# Minibinder variants against an Arm DNA-binding domain-containing protein

The target is an Arm DNA-binding domain-containing protein from an unclassified Mucilaginibacter.

Target sequence, possibly a single domain: MKTSQSFRVYFTIKSDKAKDGRAPLYAAVTVNKEKAFIALKQQISLSIWDFGKGAAKGTRDESRTVNAYLDEVRLSLGNCYKELLLKG

Starting minibinder: GYKYKSINGWNDEDDVFIDAQIAEDDDGNRTGHANIHDLDSDDEYGAYKFQAIKATVTKTDDGTYIFDDDDEQLRLKQDDDDEITYEIFDLSSQ

The predicted pose of the binder on its target:
Amino acid sequence: MKTSQSFRVYFTIKSDKAKDGRAPLYAAVTVNKEKAFIALKQQISLSIWDFGKGAAKGTRDESRTVNAYLDEVRLSLGNCYKELLLKG
Amino acid sequence: GYKYKSINGWNDEDDVFIDAQIAEDDDGNRTGHANIHDLDSDDEYGAYKFQAIKATVTKTDDGTYIFDDDDEQLRLKQDDDDEITYEIFDLSSQ
């Protein structure tokens, strides 16, 4: 049994891949010492992305929809990690 | 119009995730935002090794980006797709 485990998910965009003011969303995932970017196959307007929080700004409908999606992604990745721990 | 550059990746030696963005206006003025997340912290939501929300950014000839925010300075250089070299300076105590 490992003495320490880490699981981290951060959301970011790759602004230099932006088209028409919209940039692709990524999850930066760390599992113990392994690291990867996962493309989320979603795009977001640069004008509503909060770089300080890694989330969409404000509570308007568009931002709430994106943030709910990010919450679902975080939960899904967390569940996958927990399932791997139980099997291993 | 703004032109954007993203610098996102990890530093394996310090076990951090680095997430930065630079916006450049038509006159060449650069501002940026940078987070360095401490992956070893017990506080997963607020564990920043460094954070600059609205920094003035300059680029050196060797490709280093310098983020200046008040008395703090972050230097970033992306040497590989996912690996980033950085240095943090706190000038408030000097």
């Amino acid at each position: 049994m490992k003495t320490s485990q880490s699981f981290r998910v951060y959301f970011t965009i790759k602004s230099d891949k932006a088209k028409d003011g919209r940039a692709p969303l990524y999850a930066a995932v760390t599992v113990n010492k392994e690291k990867a970017f996962i493309a989320l196959k979603q795009q977001i307007s640069l004008s509503i992305w909060d770089f300080g929080k890694g989330a969409a700004k404000g509570t308007r409908d568009e931002s709430r929809t994106v943030n709910a999606y990010l919450d679902e992604v975080r939960l899904s990745l967390g569940n996958c990690y927990k399932e791997l721990l139980l099997k291993g | 119009g703004y032109k954007y550059k993203s610098i996102n990746g990890w530093n394996d030696e310090d076990d951090v995730f680095i997430d930065a963005q630079i916006a450049e206006d038509d006159d060449g003025n650069r501002t940026g935002h940078a987070n360095i997340h401490d992956l070893d912290s017990d506080d997963e939501y607020g564990a920043y090794k460094f954070q600059a929300i609205k920094a003035t950014v300059t680029k050196t000839d060797d490709g280093t980006y310098i983020f200046d925010d008040d008395d703090e300075q972050l230097r970033l250089k992306q040497d590989d797709d996912d690996e980033i070299t950085y240095e943090i300076f706190d000038l408030s105590s000097q």

All structures and binding effects here are computed rather than measured, and may be mistaken.

## Gln21→Phe + His37→Val

With Gln21→Phe + His37→Val, predicted binding comes out weaker than for the incumbent, the best design so far, here the starting binder. On binder strand 2, Phe21 still rests against target Ser15 and Phe51 but cannot make glutamine's hydrogen bond to Ser15, a plausible cost. Val37, on strand 3, keeps the contact with target Tyr10.

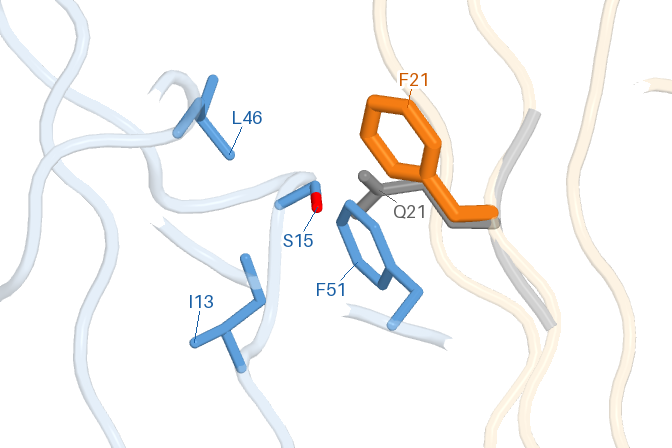
Gln21→Phe near target Ser15 and Phe51, with the old side chain gray, the new one orange and target residues blue. These views use one predicted model apiece and draw its polar contacts as dashes; the text goes by what most predictions agree on, which may be fewer bonds.

## Tyr4→Ser + Asp15→Glu + Leu39→Phe

Introducing Tyr4→Ser + Asp15→Glu + Leu39→Phe is predicted to lower binding. Ser4 trades packing on target Ser15 and Leu46 for a hydrogen bond to the Ser15 backbone. Glu15 pairs with target Lys33 but no longer Lys35. Loop residue Phe39 leaves target Tyr10 for Thr30, and binder Trp10 loses its hold on target Thr30, Ala36 and Phe37, suggesting that the larger ring unsettles this patch.

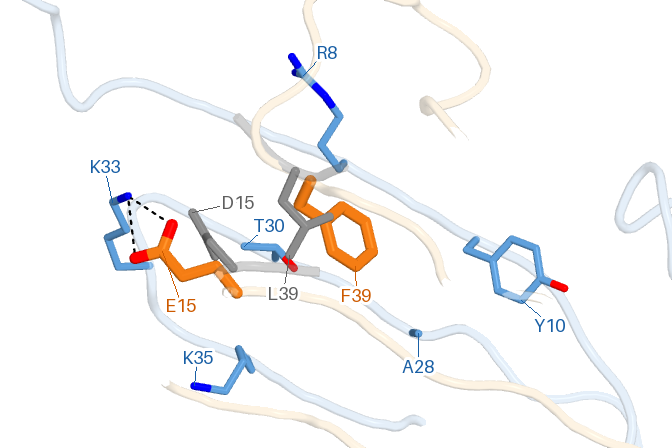
Leu39→Phe and Asp15→Glu with target Arg8, Tyr10, Thr30, Lys33 and Lys35.

## Tyr4→Trp + Asp15→Phe + Glu44→Val

The Tyr4→Trp + Asp15→Phe + Glu44→Val mutant should, by prediction, bind about as the incumbent does. Trp4 extends its packing to target Phe51, while Phe15 gives up the lysine salt bridges and lies against target Thr30. Position 44 remains marginal. Either those salt bridges matter little or the gains offset them.

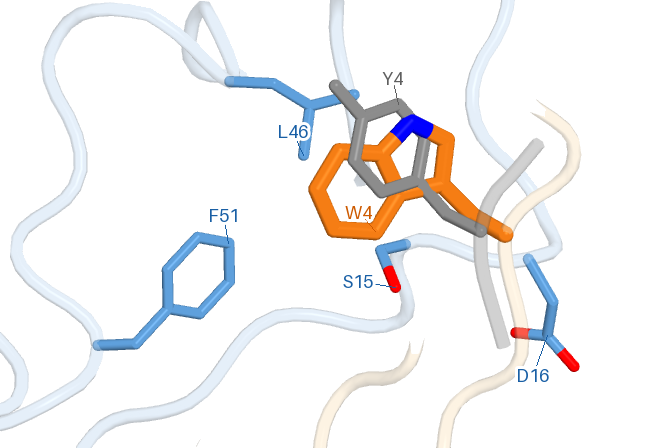
Tyr4→Trp beside target Ser15, Leu46 and Phe51.

## Asp15→Glu + Phe17→Leu + His37→Phe

With Asp15→Glu + Phe17→Leu + His37→Phe, computed binding is far weaker. The model cannot place this binder reliably, so its new contacts are unknown. In the incumbent, Phe17 and His37 both meet target Tyr10, and changing them together may disturb that fit.

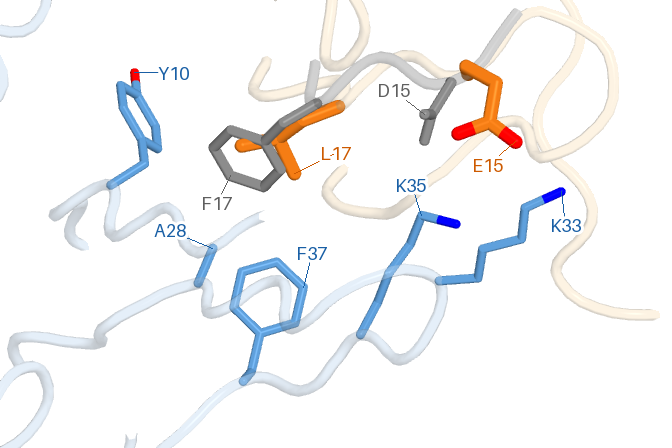
Phe17→Leu and Asp15→Glu with target Tyr10, Ala28, Lys33, Lys35 and Phe37.

## Asp19→Phe + Glu44→Tyr

Introducing Asp19→Phe + Glu44→Tyr is expected to lower binding sharply. Tyr44 reaches target Arg8. On strand 2, Phe19 abandons the hydrogen bond to target Thr12 and leans on Phe51, which loses contact with binder His33 and Asn35. The ring seems a poor substitute for a small polar group.

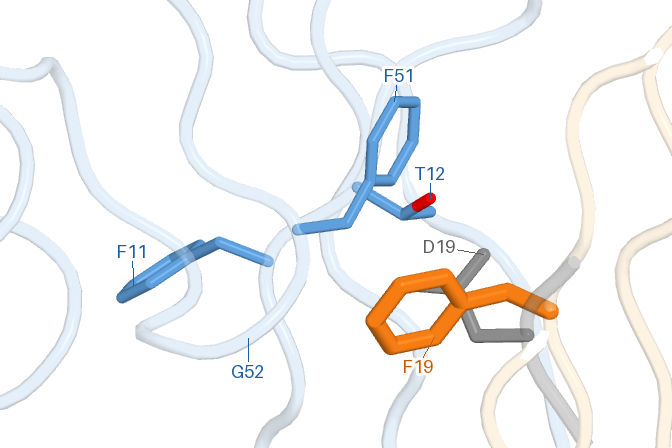
Asp19→Phe near target Thr12, Phe51 and Gly52.

## Asn8→Gln + Gln21→His + Glu44→Pro

The Asn8→Gln + Gln21→His + Glu44→Pro mutant is predicted to bind more avidly and becomes the incumbent. On strand 1, the longer Gln8 keeps its hydrogen bond to target Thr12 and exchanges the one to Lys14 for the Ile13 backbone. His21 retains target Ser15 and Phe51, adding a hydrogen bond to Thr12 and packing on Ile13. Pro44 makes no lasting contact. The richer polar network may explain the gain, though no mutation is isolated.

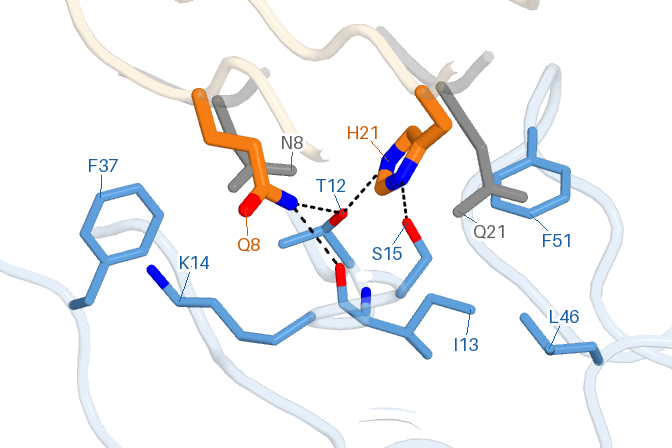
Gln21→His and Asn8→Gln around target Thr12, Ile13, Lys14, Ser15 and Phe51.

## Tyr48→Pro + Lys54→Asp

With Tyr48→Pro + Lys54→Asp, modelled binding comes out stronger, and both mutations carry forward. Loop residue 48 loses its hydrogen bond to the target Gly52 backbone, binder Leu39 slips off target Tyr10, and position 54 stays out of contact. These changes do not explain the gain; a stiffer loop or more negative charge might.

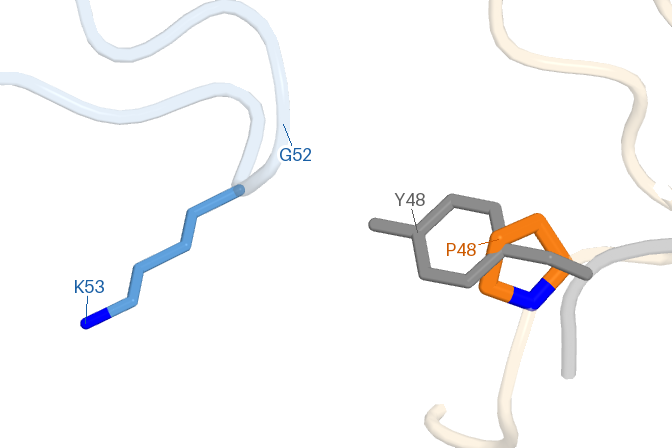
Tyr48→Pro near target Gly52 and Lys53.

## Asp14→Glu + Thr56→Pro

Introducing Asp14→Glu + Thr56→Pro raises predicted binding, giving a new incumbent. Neither position, in a loop and on strand 4 respectively, holds the target before or after. Any effect is probably indirect: binder His21 now packs on target Ser15 and binder Leu39 regains target Tyr10, although binder Ser6 and Tyr45 lose contacts.

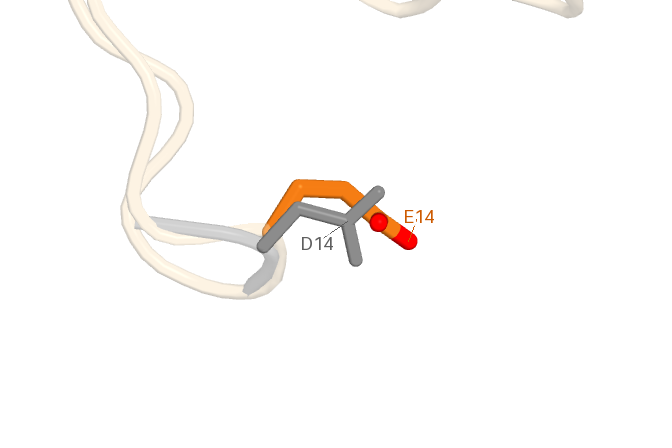
Asp14→Glu, with no target residue close enough to draw.

## Phe17→Leu + Ile53→Tyr

The Phe17→Leu + Ile53→Tyr mutant is expected to bind less avidly than the incumbent. Tyr53 covers target Phe51 and Gly52 as isoleucine did. The smaller Leu17 still meets target Tyr10 and Ala28 but misses Phe37, and binder Trp10 and Leu39 also lose contacts. A full aromatic ring probably fills this surface better.

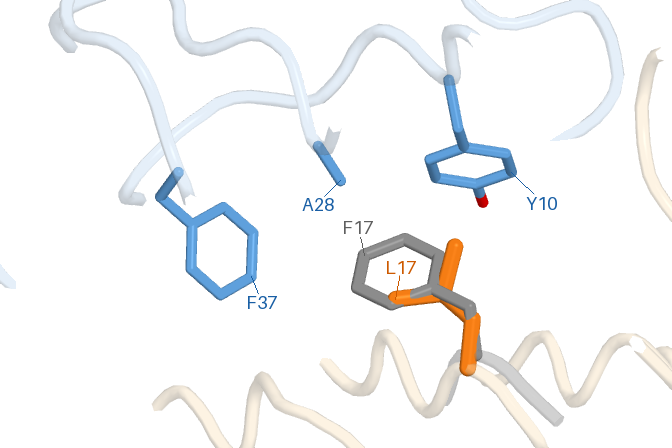
Phe17→Leu against target Tyr10, Ala28 and Phe37.

## Asp15→Gly + Asp19→Phe

With Asp15→Gly + Asp19→Phe, predicted binding is much weaker. Position 15 has no stable contact either way, though glycine may loosen its strand. Phe19 again exchanges target Thr12 for Phe51, and binder His21 loses target Thr12 and Ile13. Large losses with different partner mutations point toward Phe19.

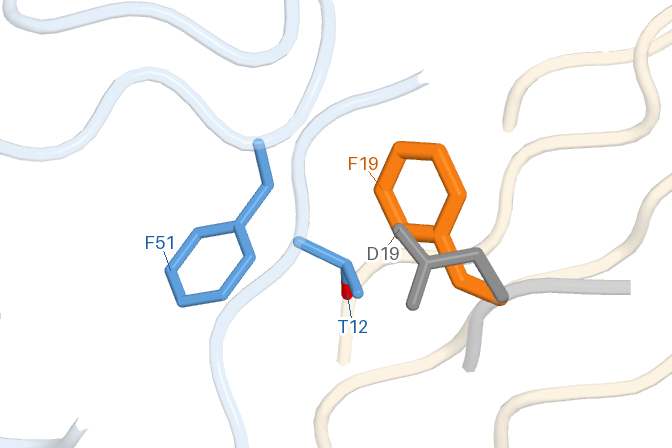
Asp19→Phe with target Thr12 and Phe51.

## His21→Asn + His37→Arg + Gln51→Asn

Introducing His21→Asn + His37→Arg + Gln51→Asn greatly lowers computed binding. Asn21 holds target Ser15 and Phe51 but not Thr12 or Ile13. The shortened Asn51 loses its hydrogen bond to the target Gly52 backbone, which Arg37 takes up instead. Binder Leu39 also releases target Arg8 and Tyr10, so the cost may be spread widely.

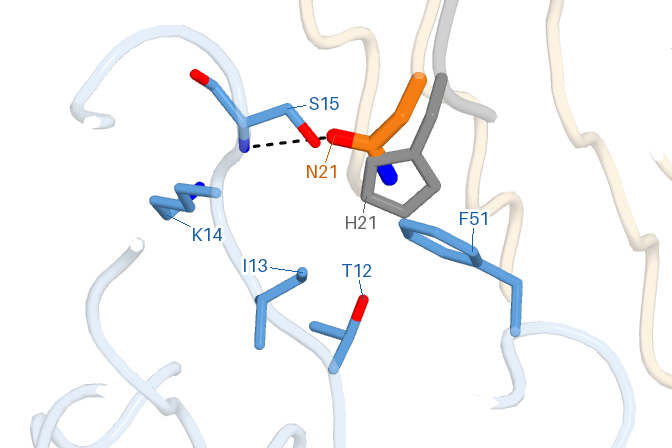
His21→Asn near target Thr12, Ile13, Ser15 and Phe51.

## Lys5→Pro + His37→Lys

The Lys5→Pro + His37→Lys mutant should bind less avidly, according to the model. Position 5 only grazes target Ser15 and Asp16 either way, and Lys37 keeps target Tyr10, so the contacts offer no clear cause. Proline may strain strand 1, or a flexible cation may suit Tyr10 less than histidine's ring.

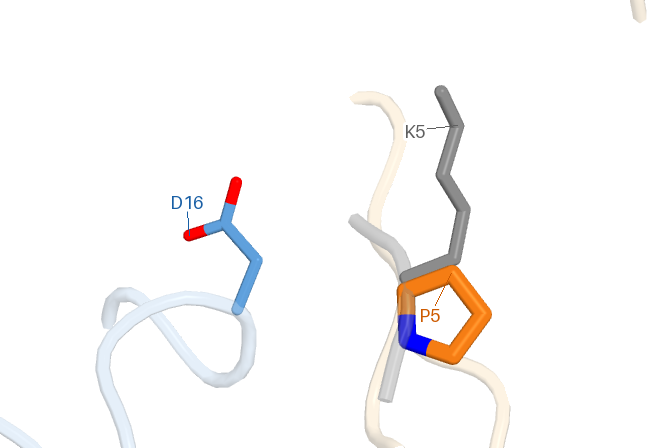
Lys5→Pro beside target Asp16.

## Ser6→Thr + His21→Val + His33→Trp

With Ser6→Thr + His21→Val + His33→Trp, modelled binding comes out weaker. Thr6 preserves the hydrogen bond to target Asp16, and Trp33 stays on target Phe51, although binder Ile53 loses that patch. Val21 keeps only Phe51 and cannot hydrogen-bond to target Thr12 or Ser15, a likely contributor.

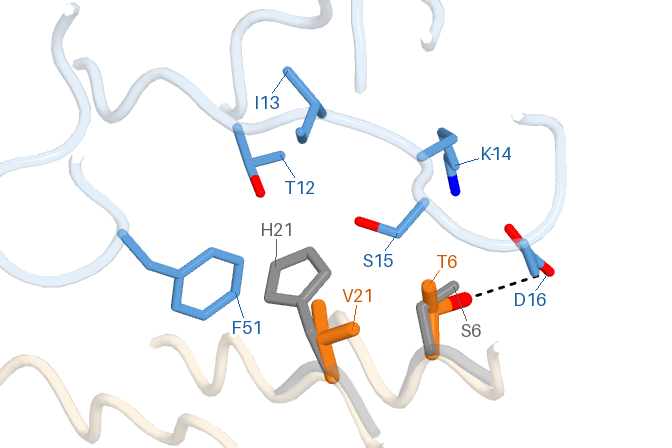
His21→Val and Ser6→Thr with target Thr12, Ser15, Asp16 and Phe51.

## Tyr4→Asn + Pro44→Ala

Introducing Tyr4→Asn + Pro44→Ala leaves predicted binding essentially intact, and the incumbent stays. Asn4 keeps target Ser15 but drops Leu46, suggesting that this hydrophobic contact is dispensable. Ala44 rests on target Arg8, as Pro44 does in the incumbent.

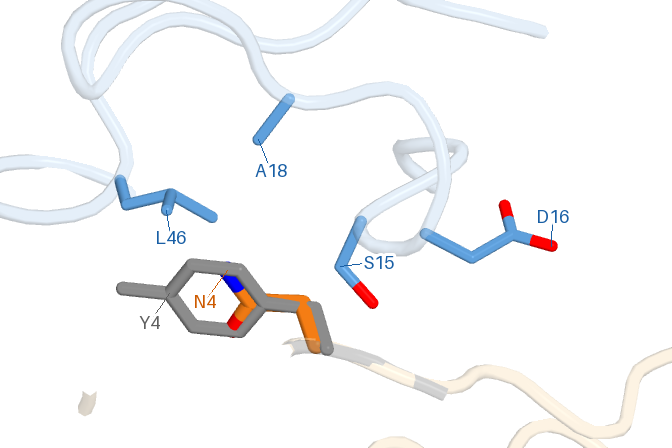
Tyr4→Asn near target Ser15 and Leu46.

## Gln8→Met + Phe17→Glu

The Gln8→Met + Phe17→Glu mutant is predicted to bind far less avidly. Met8 replaces hydrogen bonds to target Thr12 and Ile13 with nonpolar packing. Glu17 gains a salt bridge to target Arg8 but leaves Ala28 and Phe37. Each appears mismatched: a greasy chain at a polar site, and a charge on a hydrophobic one.

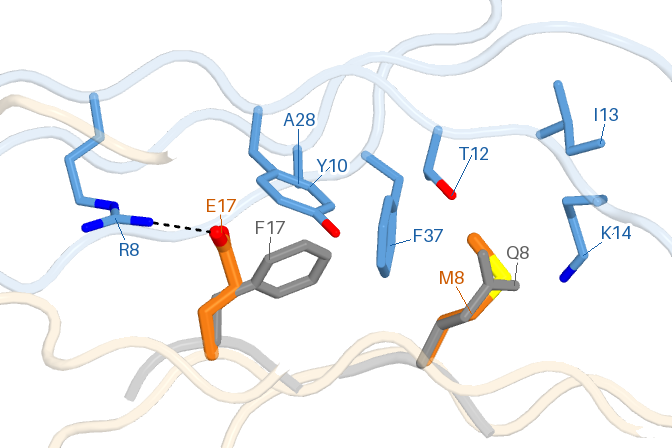
Gln8→Met and Phe17→Glu with target Arg8, Thr12, Ile13, Ala28 and Phe37.

## His37→Phe + Leu39→Phe

With His37→Phe + Leu39→Phe, expected binding falls steeply. Phe37 stays on target Tyr10, while Phe39 leaves it and keeps target Arg8. Binder His21, Asn35 and Ser41 lose hydrogen bonds, which suggests that the bulkier pair shifts the surrounding interface.

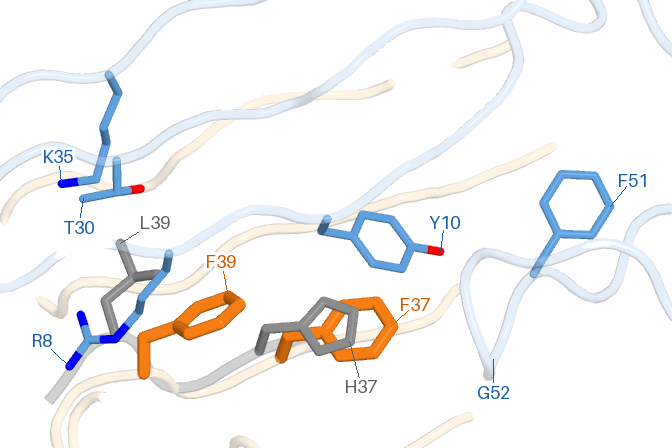
Leu39→Phe and His37→Phe near target Arg8, Tyr10 and Phe51.

## Ser6→Lys + Leu39→Trp

Introducing Ser6→Lys + Leu39→Trp strongly lowers predicted binding, and the binder docks differently. Lys6 leaves target Asp16 for Phe51, and Trp39 leaves target Arg8 and Tyr10 for Tyr26. Either large side chain may be incompatible with the original arrangement.

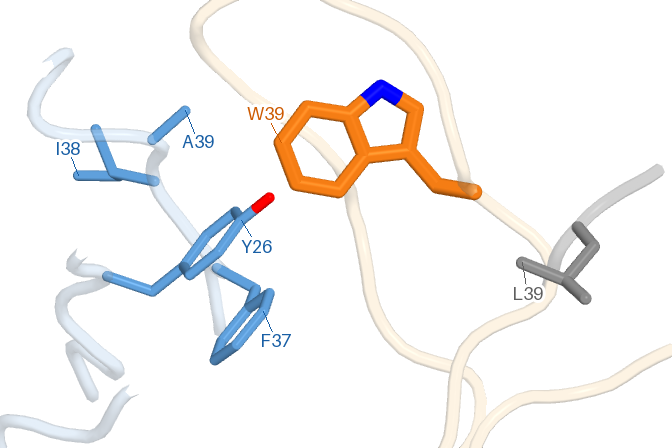
Leu39→Trp near target Tyr26 and Phe37, with the old binder laid onto the new pose.

## Ile53→Ser + Thr85→Ser

The Ile53→Ser + Thr85→Ser mutant is expected to bind about as well as the incumbent, which is retained. Ser53 gives up packing on target Phe51 and Gly52, apparently at little cost. Position 85, on strand 7, has no persistent contact in either design.

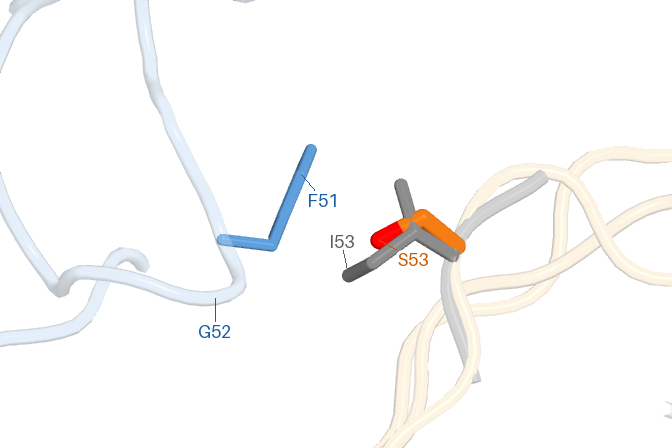
Ile53→Ser beside target Phe51 and Gly52.

## What the predictions favor

The best design carries Asn8→Gln + Asp14→Glu + Gln21→His + Glu44→Pro + Tyr48→Pro + Lys54→Asp + Thr56→Pro. It is predicted to bind far better than the starting binder, with a confidently modelled interface.

Final sequence: GYKYKSIQGWNDEEDVFIDAHIAEDDDGNRTGHANIHDLDSDDPYGAPKFQAIDAPVTKTDDGTYIFDDDDEQLRLKQDDDDEITYEIFDLSSQ

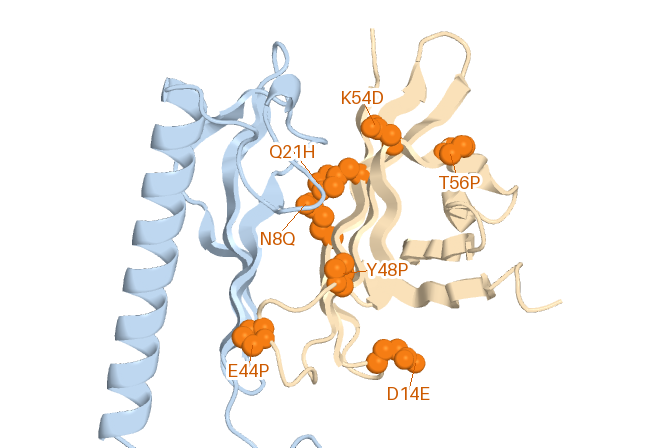
The final complex, with the target pale blue, the binder pale orange and side chains that differ from the start as orange spheres.

Because mutations come in groups, preferences at single positions are inferences. The predictions favor hydrogen-bonding side chains facing target Thr12 through Asp16: binder Ser6, Gln8, Asp19 and His21. They favor aromatics on the hydrophobic patch around target Ala28 and Phe37, supplied by binder Phe17 and the never-mutated Trp10. Beside target Arg8 and Tyr10, they favor the moderately sized binder His37 and Leu39. Binder His33, Asn35 and Gln51 hold the target's Phe51–Gly52 loop, and binder Asp12 pairs with target Lys35.

Binder positions 4, 15, 44 and 53 look more tolerant, and mutations without direct contacts can accompany predicted gains. The models argue against nonpolar replacements at binder positions 8, 19 and 21, a smaller or charged residue at 17, and large aromatics at 39. Every variant that replaces binder His37 also has weaker predicted binding.